The target is a type II toxin-antitoxin system toxin of the RelE/ParE family, from Verrucomicrobiota, possibly a single domain of it. Its site is a helical surface that mixes hydrophobic side chains with charged, mostly acidic ones. The binder is an antibody Fv. All structures and binding effects here come from computation rather than experiment.

Target: MSRTLLYHSAIQREIRGILNYYEDISEQLADDFWDELTSAFDYARRFPFLHHFDPSGRRRCNLKRFPYHFLFLVTDLEIKVTVVRHNSRNPDYGALRR

Starting Fv: VH: EVQLQQSGAELVKPGASVKLSCTASGFPISLRPMHWVKQRPEQGLEWIGRIHTYKGETKYDPKFQGKATITADTSSNTAYLQLSSLTSEDTAVYYCARLSRIGYWGQGTTLTVSS VL: DIVLTQSQKFMSTSVGDRVSVTCKASQNVGNLLAWYQQKPGQSPKALIYSASNRHSGVPDRFTGSGSGTDFTLTISNVQSEDLAEYFCQQDYSSPYTFGGGTKLEIK

Here is the predicted structure of the unmutated complex.
Amino acid sequence: MSRTLLYHSAIQREIRGILNYYEDISEQLADDFWDELTSAFDYARRFPFLHHFDPSGRRRCNLKRFPYHFLFLVTDLEIKVTVVRHNSRNPDYGALRR
Amino acid sequence: EVQLQQSGAELVKPGASVKLSCTASGFPISLRPMHWVKQRPEQGLEWIGRIHTYKGETKYDPKFQGKATITADTSSNTAYLQLSSLTSEDTAVYYCARLSRIGYWGQGTTLTVSS
Amino acid sequence: DIVLTQSQKFMSTSVGDRVSVTCKASQNVGNLLAWYQQKPGQSPKALIYSASNRHSGVPDRFTGSGSGTDFTLTISNVQSEDLAEYFCQQDYSSPYTFGGGTKLEIK
């Protein structure tokens, strides 16, 4: 049985903000971001322990094409994405969310 | 893993209206637009329009203006395509889709308009 | 509206061959062109996005190339399961139009 993928309540707002930015450029670019982000969420769910730790102690996944990453927590049953943020964002932003 | 499940086939008479549905699983339909595509053997694939529920925006190919109405219910994660004043030209398979890089298509709904 | 022209409506080939399906746009669309495969009785399946990137699970014998107005889907080492119709689509501007399709027959 694979782990359940969960999201902190702030994730939808954070994703919406990034999508607004890319949608203002082109719908194609927003689709590219969304596809890469959701694929990365699924990869983290399937292979959580292949992801290095952020200084906050949370596991981290960097997107390849886009300057964003997310942090996540792993339990026996769950993967919880706790923040999606720009690579240049203050590293304390969202880092302690549960 | 996103899946798009469309409503069943419809047989309707000319002049009537029909409302086709497409229910998404996975992420909310509010995050990215949902597209509708018409397919007839001789005319191929035709983009009808798309809805962006968060922005409250709907875009249509001009040739479907007045024919098609795209709506959504975010609480049921379902998009709808309503077709009005049906004629034999509306007989087709209709797909909902996440286009471009996402690339997910529903299974299609066959609409037959016949007297 | 951006018109996409697939000049060959039908193509016939044999298993093991290499075949190219072309798509010409009426104006520059950059690399914002996708390819779809539709097998008989099935819904379309995404093959290529952004002109040259394969979707997940698509065999590497499918290759997209081109930019601007001239695009090509190349199928190397054609297999019997490649019997399908192939459509290009531009996602540069609304309405997001499709090409007329190319039906590939396998001898």
């Amino acid at each position: 049985m694979s782990r359940t993928l969960l999201y902190h309540s702030a994730i939808q707002r954070e994703i919406r903000g990034i999508l607004n930015y890319y949608e203002d450029i082109s719908e194609q670019l927003a689709d590219d971001f969304w596809d890469e982000l959701t694929s990365a969420f699924d990869y983290a769910r399937r292979f959580p322990f292949l992801h290095h730790f952020d200084p906050s102690g949370r596991r981290r996944c960097n997107l390849k094409r886009f300057p964003y990453h997310f942090l996540f927590l792993v339990t026996d049953l769950e993967i919880k994405v706790t923040v999606v943020r720009h690579n240049s964002r203050n590293p304390d932003y969202g880092a302690l969310r549960r | 893993e996103v899946q798009l499940q469309q409503s069943g086939a419809e047989l309707v008479k000319p002049g009537a209206s029909v409302k086709l549905s497409c229910t998404a699983s996975g992420f909310p339909i509010s995050l990215r637009p949902m597209h509708w595509v018409k397919q007839r053997p001789e005319q191929g694939l035709e983009w009808i329009g798309r809805i962006h529920t968060y922005k409250g925006e709907t875009k249509y190919d001009p040739k479907f203006q007045g024919k098609a109405t795209i709506t959504a219910d975010t609480s049921s994660n379902t998009a709808y395509l309503q077709l009005s004043s049906l004629t034999s030209e509306d007989t087709a398979v209709y797909y909902c889709a996440r286009l471009s890089r996402i690339g997910y298509w529903g299974q299609g709904t066959t609409l037959t308009v016949s007297s | 509206d951006i018109v996409l022209t697939q000049s060959q409506k039908f193509m016939s080939t044999s298993v093991g061959d290499r075949v190219s399906v072309t798509c010409k746009a009426s104006q520059n669309v950059g690399n914002l062109l996708a390819w779809y495969q539709q097998k008989p009785g099935q819904s379309p399946k995404a093959l290529i996005y952004s002109a040259s990137n394969r979707h997940s699970g698509v065999p590497d014998r499918f290759t997209g190339s081109g930019s601007g107005t001239d695009f090509t889907l190349t199928i190397s080492n054609v297999q019997s399961e490649d019997l399908a119709e192939y459509f290009c689509q531009q996602d540069y501007s609304s309405p997001y139009t499709f090409g007329g399709g190319t039906k590939l027959e396998i001898k």

Numbering is sequential along each chain. Binder residues are marked VH or VL, and unmarked ones belong to the target. Each variant is made from, and compared with, the best design so far, called the template.

The first variant changes VH Pro28 to Thr in CDR-H1, where the proline grazes the target's Gln12. Predicted binding is essentially unchanged, and the template stays. The threonine only brushes Trp34, and although VH Ser30 and VH Leu31 now reach Gln12, these shifts bring no clear gain.

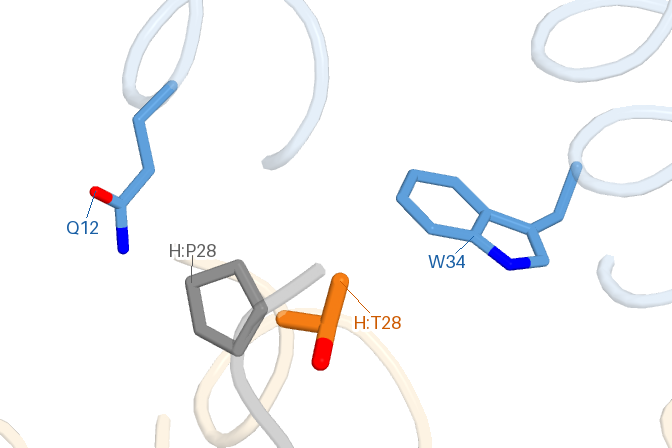
VH Pro28 to Thr near target Gln12 and Trp34, with the old side chain gray, the new one orange and target residues blue. Throughout, dashed lines are the polar contacts of just the one model drawn; the text follows the consensus of the predictions, so the two can differ.

The next variant combines VH Ser30 to Tyr, VH Arg50 to His and VH Lys55 to Tyr. The serine's backbone hydrogen-bonds to Arg16, the arginine lies at the margin of Glu27, and the lysine forms a salt bridge with Glu23. The result is a poorer predicted binder, with no reliable placement on the target. Removing positive charge opposite glutamates may contribute, but the edits cannot be separated.

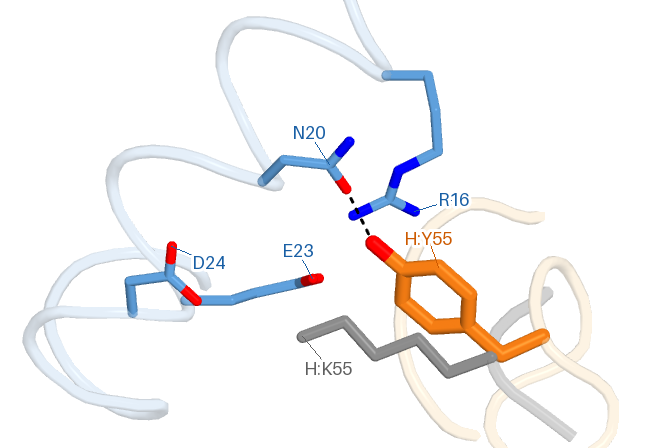
VH Lys55 to Tyr beside target Arg16, Asn20, Glu23 and Asp24.

VH Pro33 to Thr, VH Leu99 to Ile and VL Ser50 to Ala all alter residues without steady target contact. Together they are predicted to be deleterious, and the model cannot settle on a complex. Contacts do not explain this, though such residues may help shape the loops.

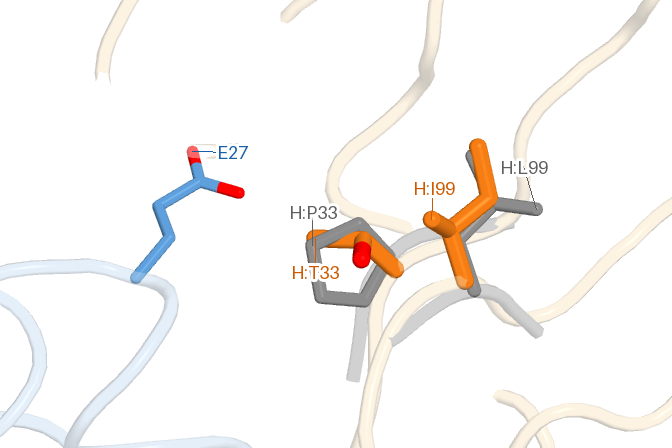
VH Pro33 to Thr and VH Leu99 to Ile, overlaid on the template's pose near target Glu27.

Another variant makes VH Leu31 to Val, VH Arg50 to Phe and VH Tyr54 to Asp. The leucine packs against Leu19 and Trp34 and bonds to Arg16 through its backbone, the arginine skims Glu27, and the tyrosine rests on Arg16. This set is expected to reduce affinity and leaves the docking uncertain. The shorter valine might fit the hydrophobic patch less well, although no edit is tested alone.

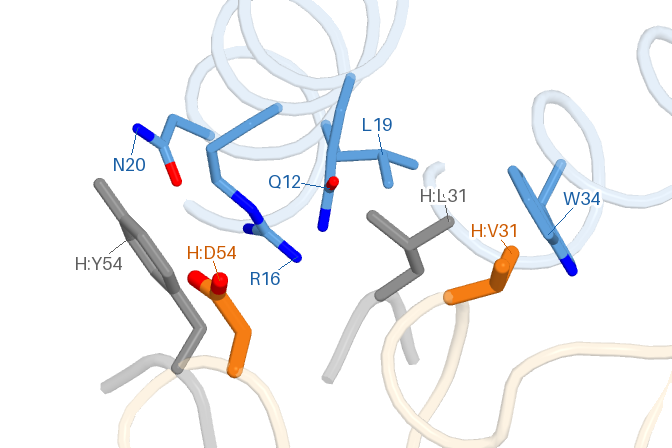
VH Leu31 to Val and VH Tyr54 to Asp, overlaid on the template's pose near target Arg16, Leu19 and Trp34.

VH Phe27 to Lys comes next, with VH Pro28 to Ser and VH Arg101 to Tyr. The phenylalanine lies against Tyr7, Trp34, Thr38 and Phe41, the proline grazes Gln12, and the arginine packs on Asp32. By the model, the variant is less likely to bind, and its position is unresolved. Both changes of charge look unsuitable, since lysine replaces a ring among aromatics and an acidic region loses an arginine.

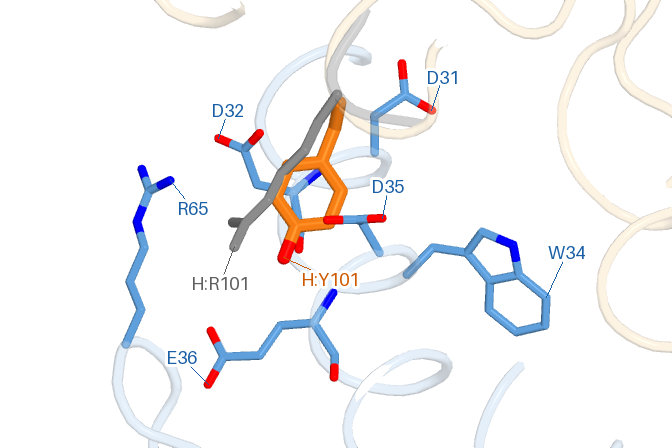
VH Arg101 to Tyr, overlaid on the template's pose near target Asp31, Asp32, Trp34 and Asp35.

VH Ser30 to Arg is paired with VH Arg32 to Lys. The serine's backbone bonds to Arg16, while the arginine packs on Leu19 and Trp34 and forms salt bridges with Glu23 and Asp31. Predicted binding is reduced, and no dependable complex emerges. Lysine keeps the charge but lacks arginine's broad guanidinium group, and the added arginine may be repelled by the target's Arg16.

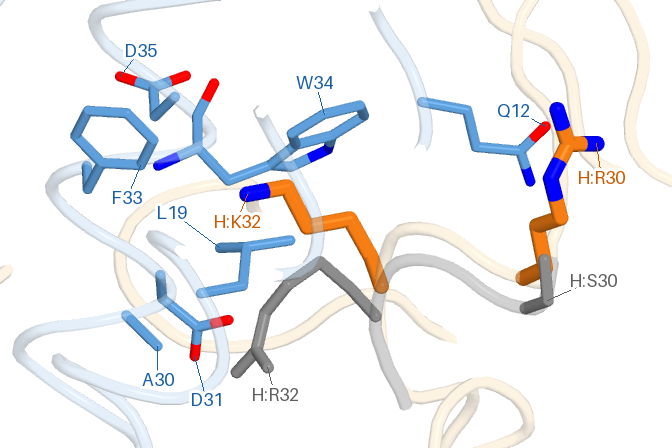
VH Arg32 to Lys and VH Ser30 to Arg, overlaid on the template's pose near target Gln12, Leu19, Asp31 and Trp34.

The following variant joins VH Pro28 to Phe, VH Tyr54 to Asp and VH Ser100 to Phe. The proline scarcely meets Gln12, the tyrosine leans on Arg16, and the serine makes no lasting contact. This is a better predicted binder and becomes the template, with all three edits. VH Phe28 packs on Gln12, VH Asp54 forms a salt bridge with Arg16, and VH Phe100 just reaches Asp31. Added packing and charge pairing are both plausible causes. The same aspartate appeared in an earlier, poorer variant, so an edit cannot be judged solely by its group's outcome.

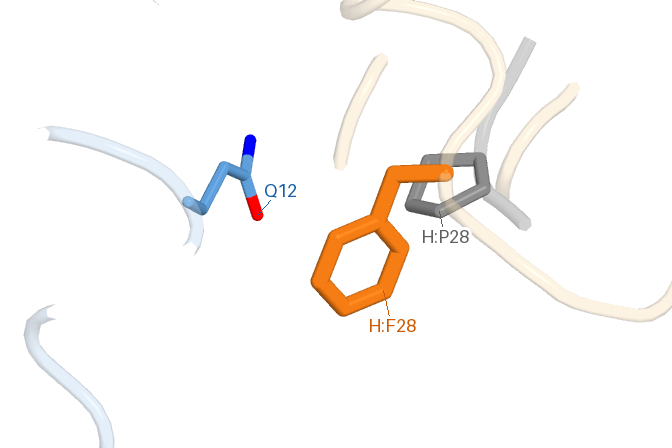
VH Pro28 to Phe beside target Gln12.

From this template come VH Phe27 to Gly, VH Pro33 to Val and VH Phe100 to Leu. The first residue packs on Tyr7 and Trp34, and the others lightly touch Glu27 and Asp31, respectively. Predicted binding is greatly reduced, with no trustworthy pose. Glycine removes the aromatic packing and may, with the loss of proline, loosen CDR-H1.

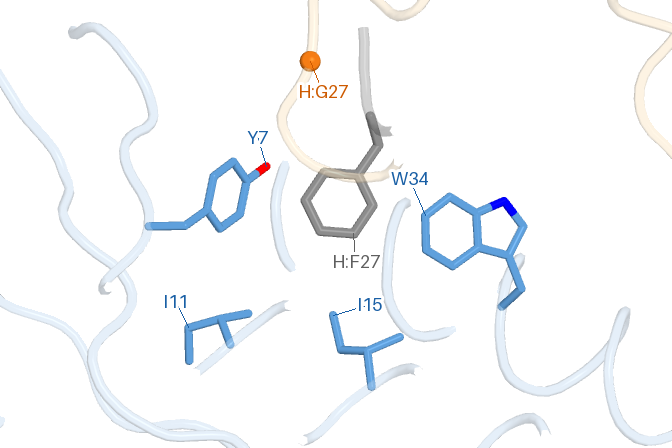
VH Phe27 to Gly beside target Tyr7, Ile11, Ile15 and Trp34.

Next are VH Arg32 to Asn, VH His52 to Arg and VH Ile102 to Ser. The arginine now pairs with Glu23, Glu27 and Asp31, the histidine packs on Glu23 and hydrogen-bonds to Glu27, and both arginine and isoleucine touch Trp34. The combination is predicted to be deleterious, and the model cannot place it with confidence. Small polar side chains probably give up both charge pairing and cover for the tryptophan.

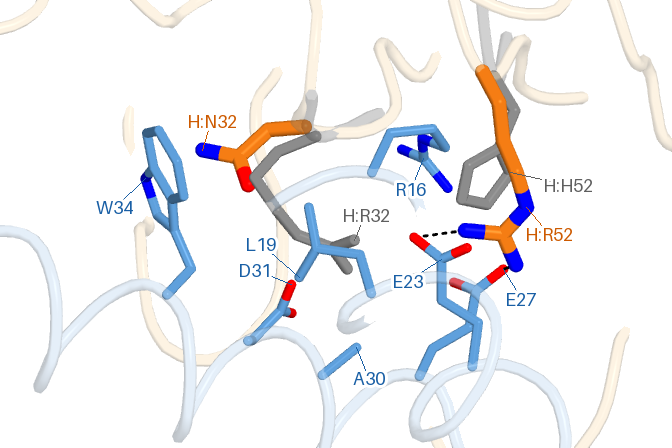
VH Arg32 to Asn and VH His52 to Arg near target Glu23, Glu27, Asp31 and Trp34.

A single edit, VH Leu99 to Asp, changes a CDR-H3 residue that hardly touches Asp31. It is expected to enhance affinity greatly and is carried into the template. The aspartate sits near the like charges of Asp31 and Asp35, so its own contacts do not explain the gain. Its neighbors offer a clue: VH Phe100 now packs on Glu27, and the backbones of VH Phe100 and VH Arg101 hydrogen-bond to Asp31. The edit probably helps the loop adopt a better-fitting shape.

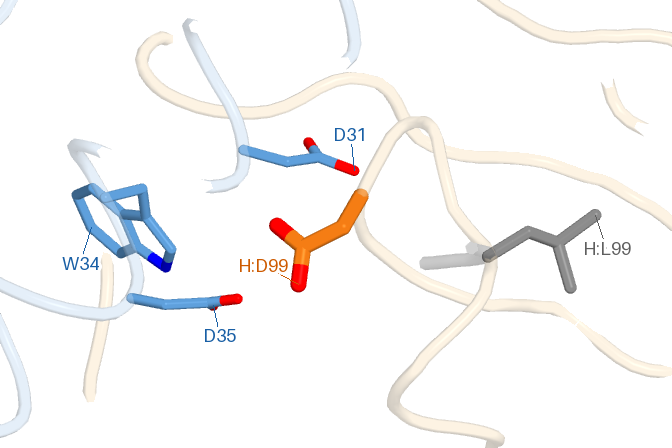
VH Leu99 to Asp, with the two binders superimposed near target Asp31, Trp34 and Asp35.

VH Phe100 to Tyr is then tried with VH Arg101 to Leu. The ring packs on Glu27 and Asp31, and the arginine forms salt bridges with Asp31, Asp32 and Asp35. The variant is a poorer predicted binder. Tyrosine keeps the packing and adds a hydrogen bond to Glu23, but leucine retains only the backbone bond to Asp31. The lost salt bridges likely outweigh the addition.

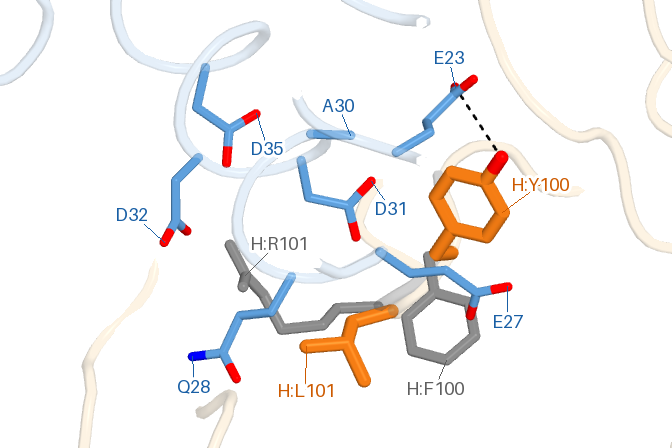
VH Phe100 to Tyr and VH Arg101 to Leu near target Glu23, Glu27, Asp31, Asp32 and Asp35.

VH Arg101 to His alters that aspartate-pairing residue alone. Predicted binding falls sharply. Histidine packs on Gln28 and Asp31 and keeps the backbone bond, but forms no salt bridge. Being shorter and mostly uncharged, it appears unable to satisfy the acidic cluster.

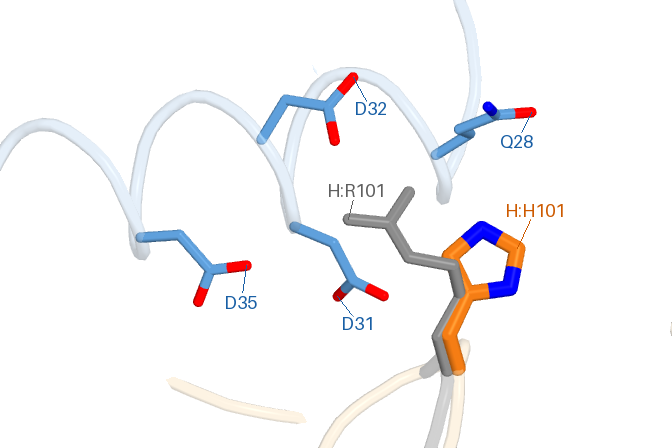
VH Arg101 to His beside target Gln28, Asp31, Asp32 and Asp35.

VH Asp54 to Tyr and VH Arg101 to Gly replace the partners of Arg16 and of the aspartate cluster, respectively. The model finds this variant much less likely to bind and gives it no settled orientation. Losing complementary charges in two loops is a reasonable explanation.

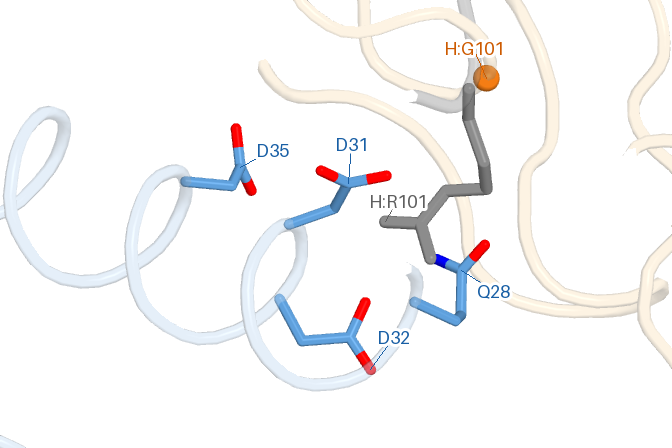
VH Arg101 to Gly beside target Gln28, Asp31, Asp32 and Asp35.

VH Arg98 to Tyr changes a residue at the base of CDR-H3 that packs on Trp34. The edit is predicted to be strongly deleterious. Tyrosine still touches Trp34, but VH Phe100 leaves Glu27 and VH Asp99 shifts to hydrogen-bond with Trp34. The arginine may therefore support the loop's shape, perhaps by balancing nearby negative charge.

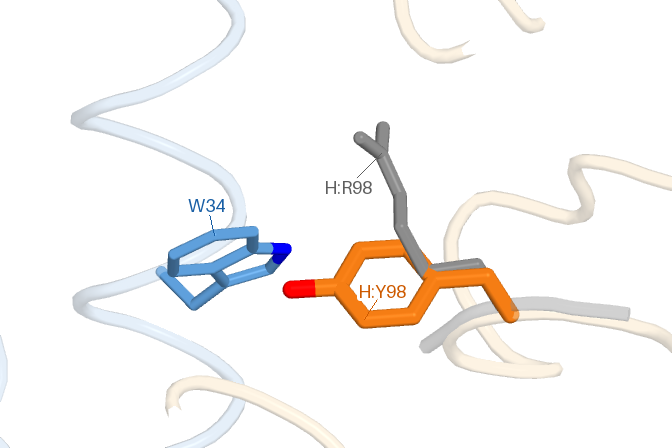
VH Arg98 to Tyr, with the two binders superimposed near target Trp34.

VH Phe100 to Arg replaces the ring lying against Glu27 and Asp31. This is expected to reduce affinity considerably. The arginine makes a salt bridge with Asp31, but the packing disappears, as do the backbone bonds from VH positions 100 and 101. Even on an acidic surface, charge pairing seems a poor substitute for a well-seated ring.

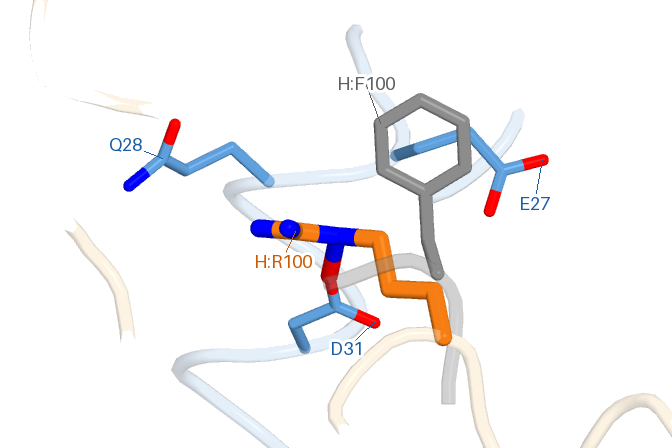
VH Phe100 to Arg beside target Glu27, Gln28 and Asp31.

VH His52 to Glu is combined with VL Val29 to Ile. The histidine now only brushes Glu23, and the valine has no steady contact. Predicted binding is improved, and both edits enter the template. The contacts do not show why: the glutamate lies near the like charge of Glu23, the isoleucine stays off the target, and VH Arg32 loses its salt bridge with Glu23. Neither edit can be credited separately.

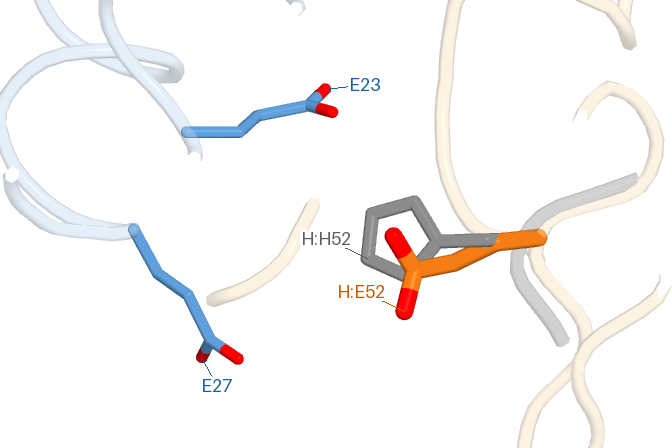
VH His52 to Glu beside target Glu23 and Glu27.

VH Arg32 to Lys is now tested with VH Asp54 to Leu. The arginine pairs with Asp31 and packs on Trp34, while the aspartate pairs with Arg16. The result is a far poorer predicted binder that docks differently. The lysine makes no steady contact, and the leucine lands on Tyr7, Ile15, Trp34 and Phe41. The original salt bridges may have helped fix the orientation.

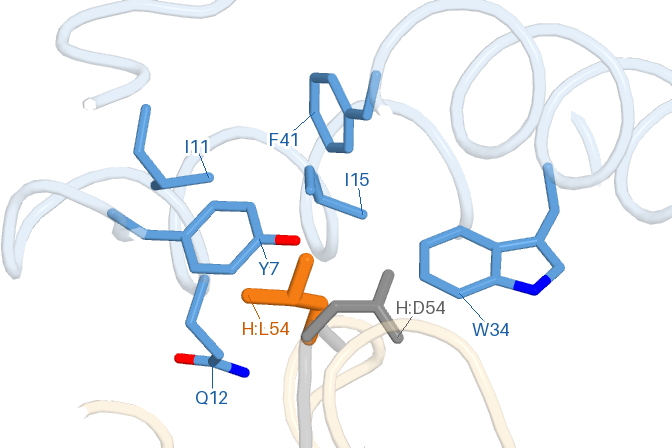
VH Asp54 to Leu, with the two binders superimposed near target Tyr7, Ile15, Trp34 and Phe41.

The best design overall carries VH Pro28 to Phe, VH His52 to Glu, VH Tyr54 to Asp, VH Leu99 to Asp, VH Ser100 to Phe and VL Val29 to Ile. It is a far better predicted binder than the starting Fv, and its interface is modelled with confidence.

Final Fv: VH: EVQLQQSGAELVKPGASVKLSCTASGFFISLRPMHWVKQRPEQGLEWIGRIETDKGETKYDPKFQGKATITADTSSNTAYLQLSSLTSEDTAVYYCARDFRIGYWGQGTTLTVSS VL: DIVLTQSQKFMSTSVGDRVSVTCKASQNIGNLLAWYQQKPGQSPKALIYSASNRHSGVPDRFTGSGSGTDFTLTISNVQSEDLAEYFCQQDYSSPYTFGGGTKLEIK

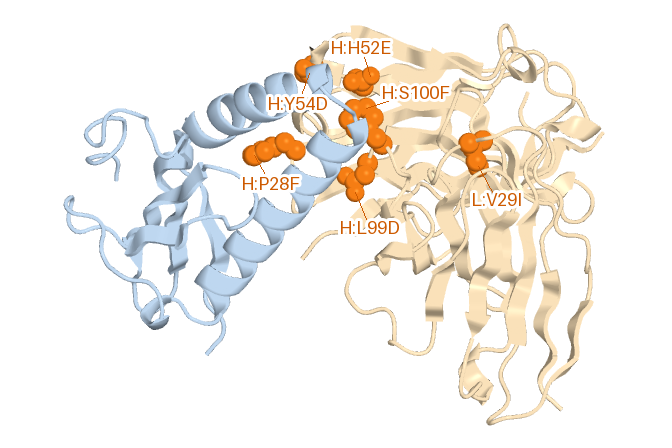
The final complex, with the target pale blue, the binder pale orange and side chains that differ from the start as orange spheres.

The predictions favor a VH-dominated interface, with VL Leu32 and VL Ser50 meeting Gln28 at its edge. The clearest preferences, seen in single edits, lie in CDR-H3: VH Arg101 against Asp31, Asp32 and Asp35, VH Phe100 across Glu27 and Asp31, and VH Arg98 and VH Asp99 apparently shaping the loop. Combined edits give weaker support for VH Phe27 and VH Leu31 on the hydrophobic patch around Trp34, VH Phe28 on Gln12, and VH Arg32 between Asp31 and Trp34. They also favor matched charges in CDR-H2, with VH Asp54 facing Arg16, VH Arg50 facing Glu27 and VH Lys55 facing Glu23. The predictions argue against replacing these arginines, stripping the aromatic rings, or choosing residues by charge alone, since an aspartate at VH position 99 is favored beside this acidic surface while an arginine at VH position 100 is not.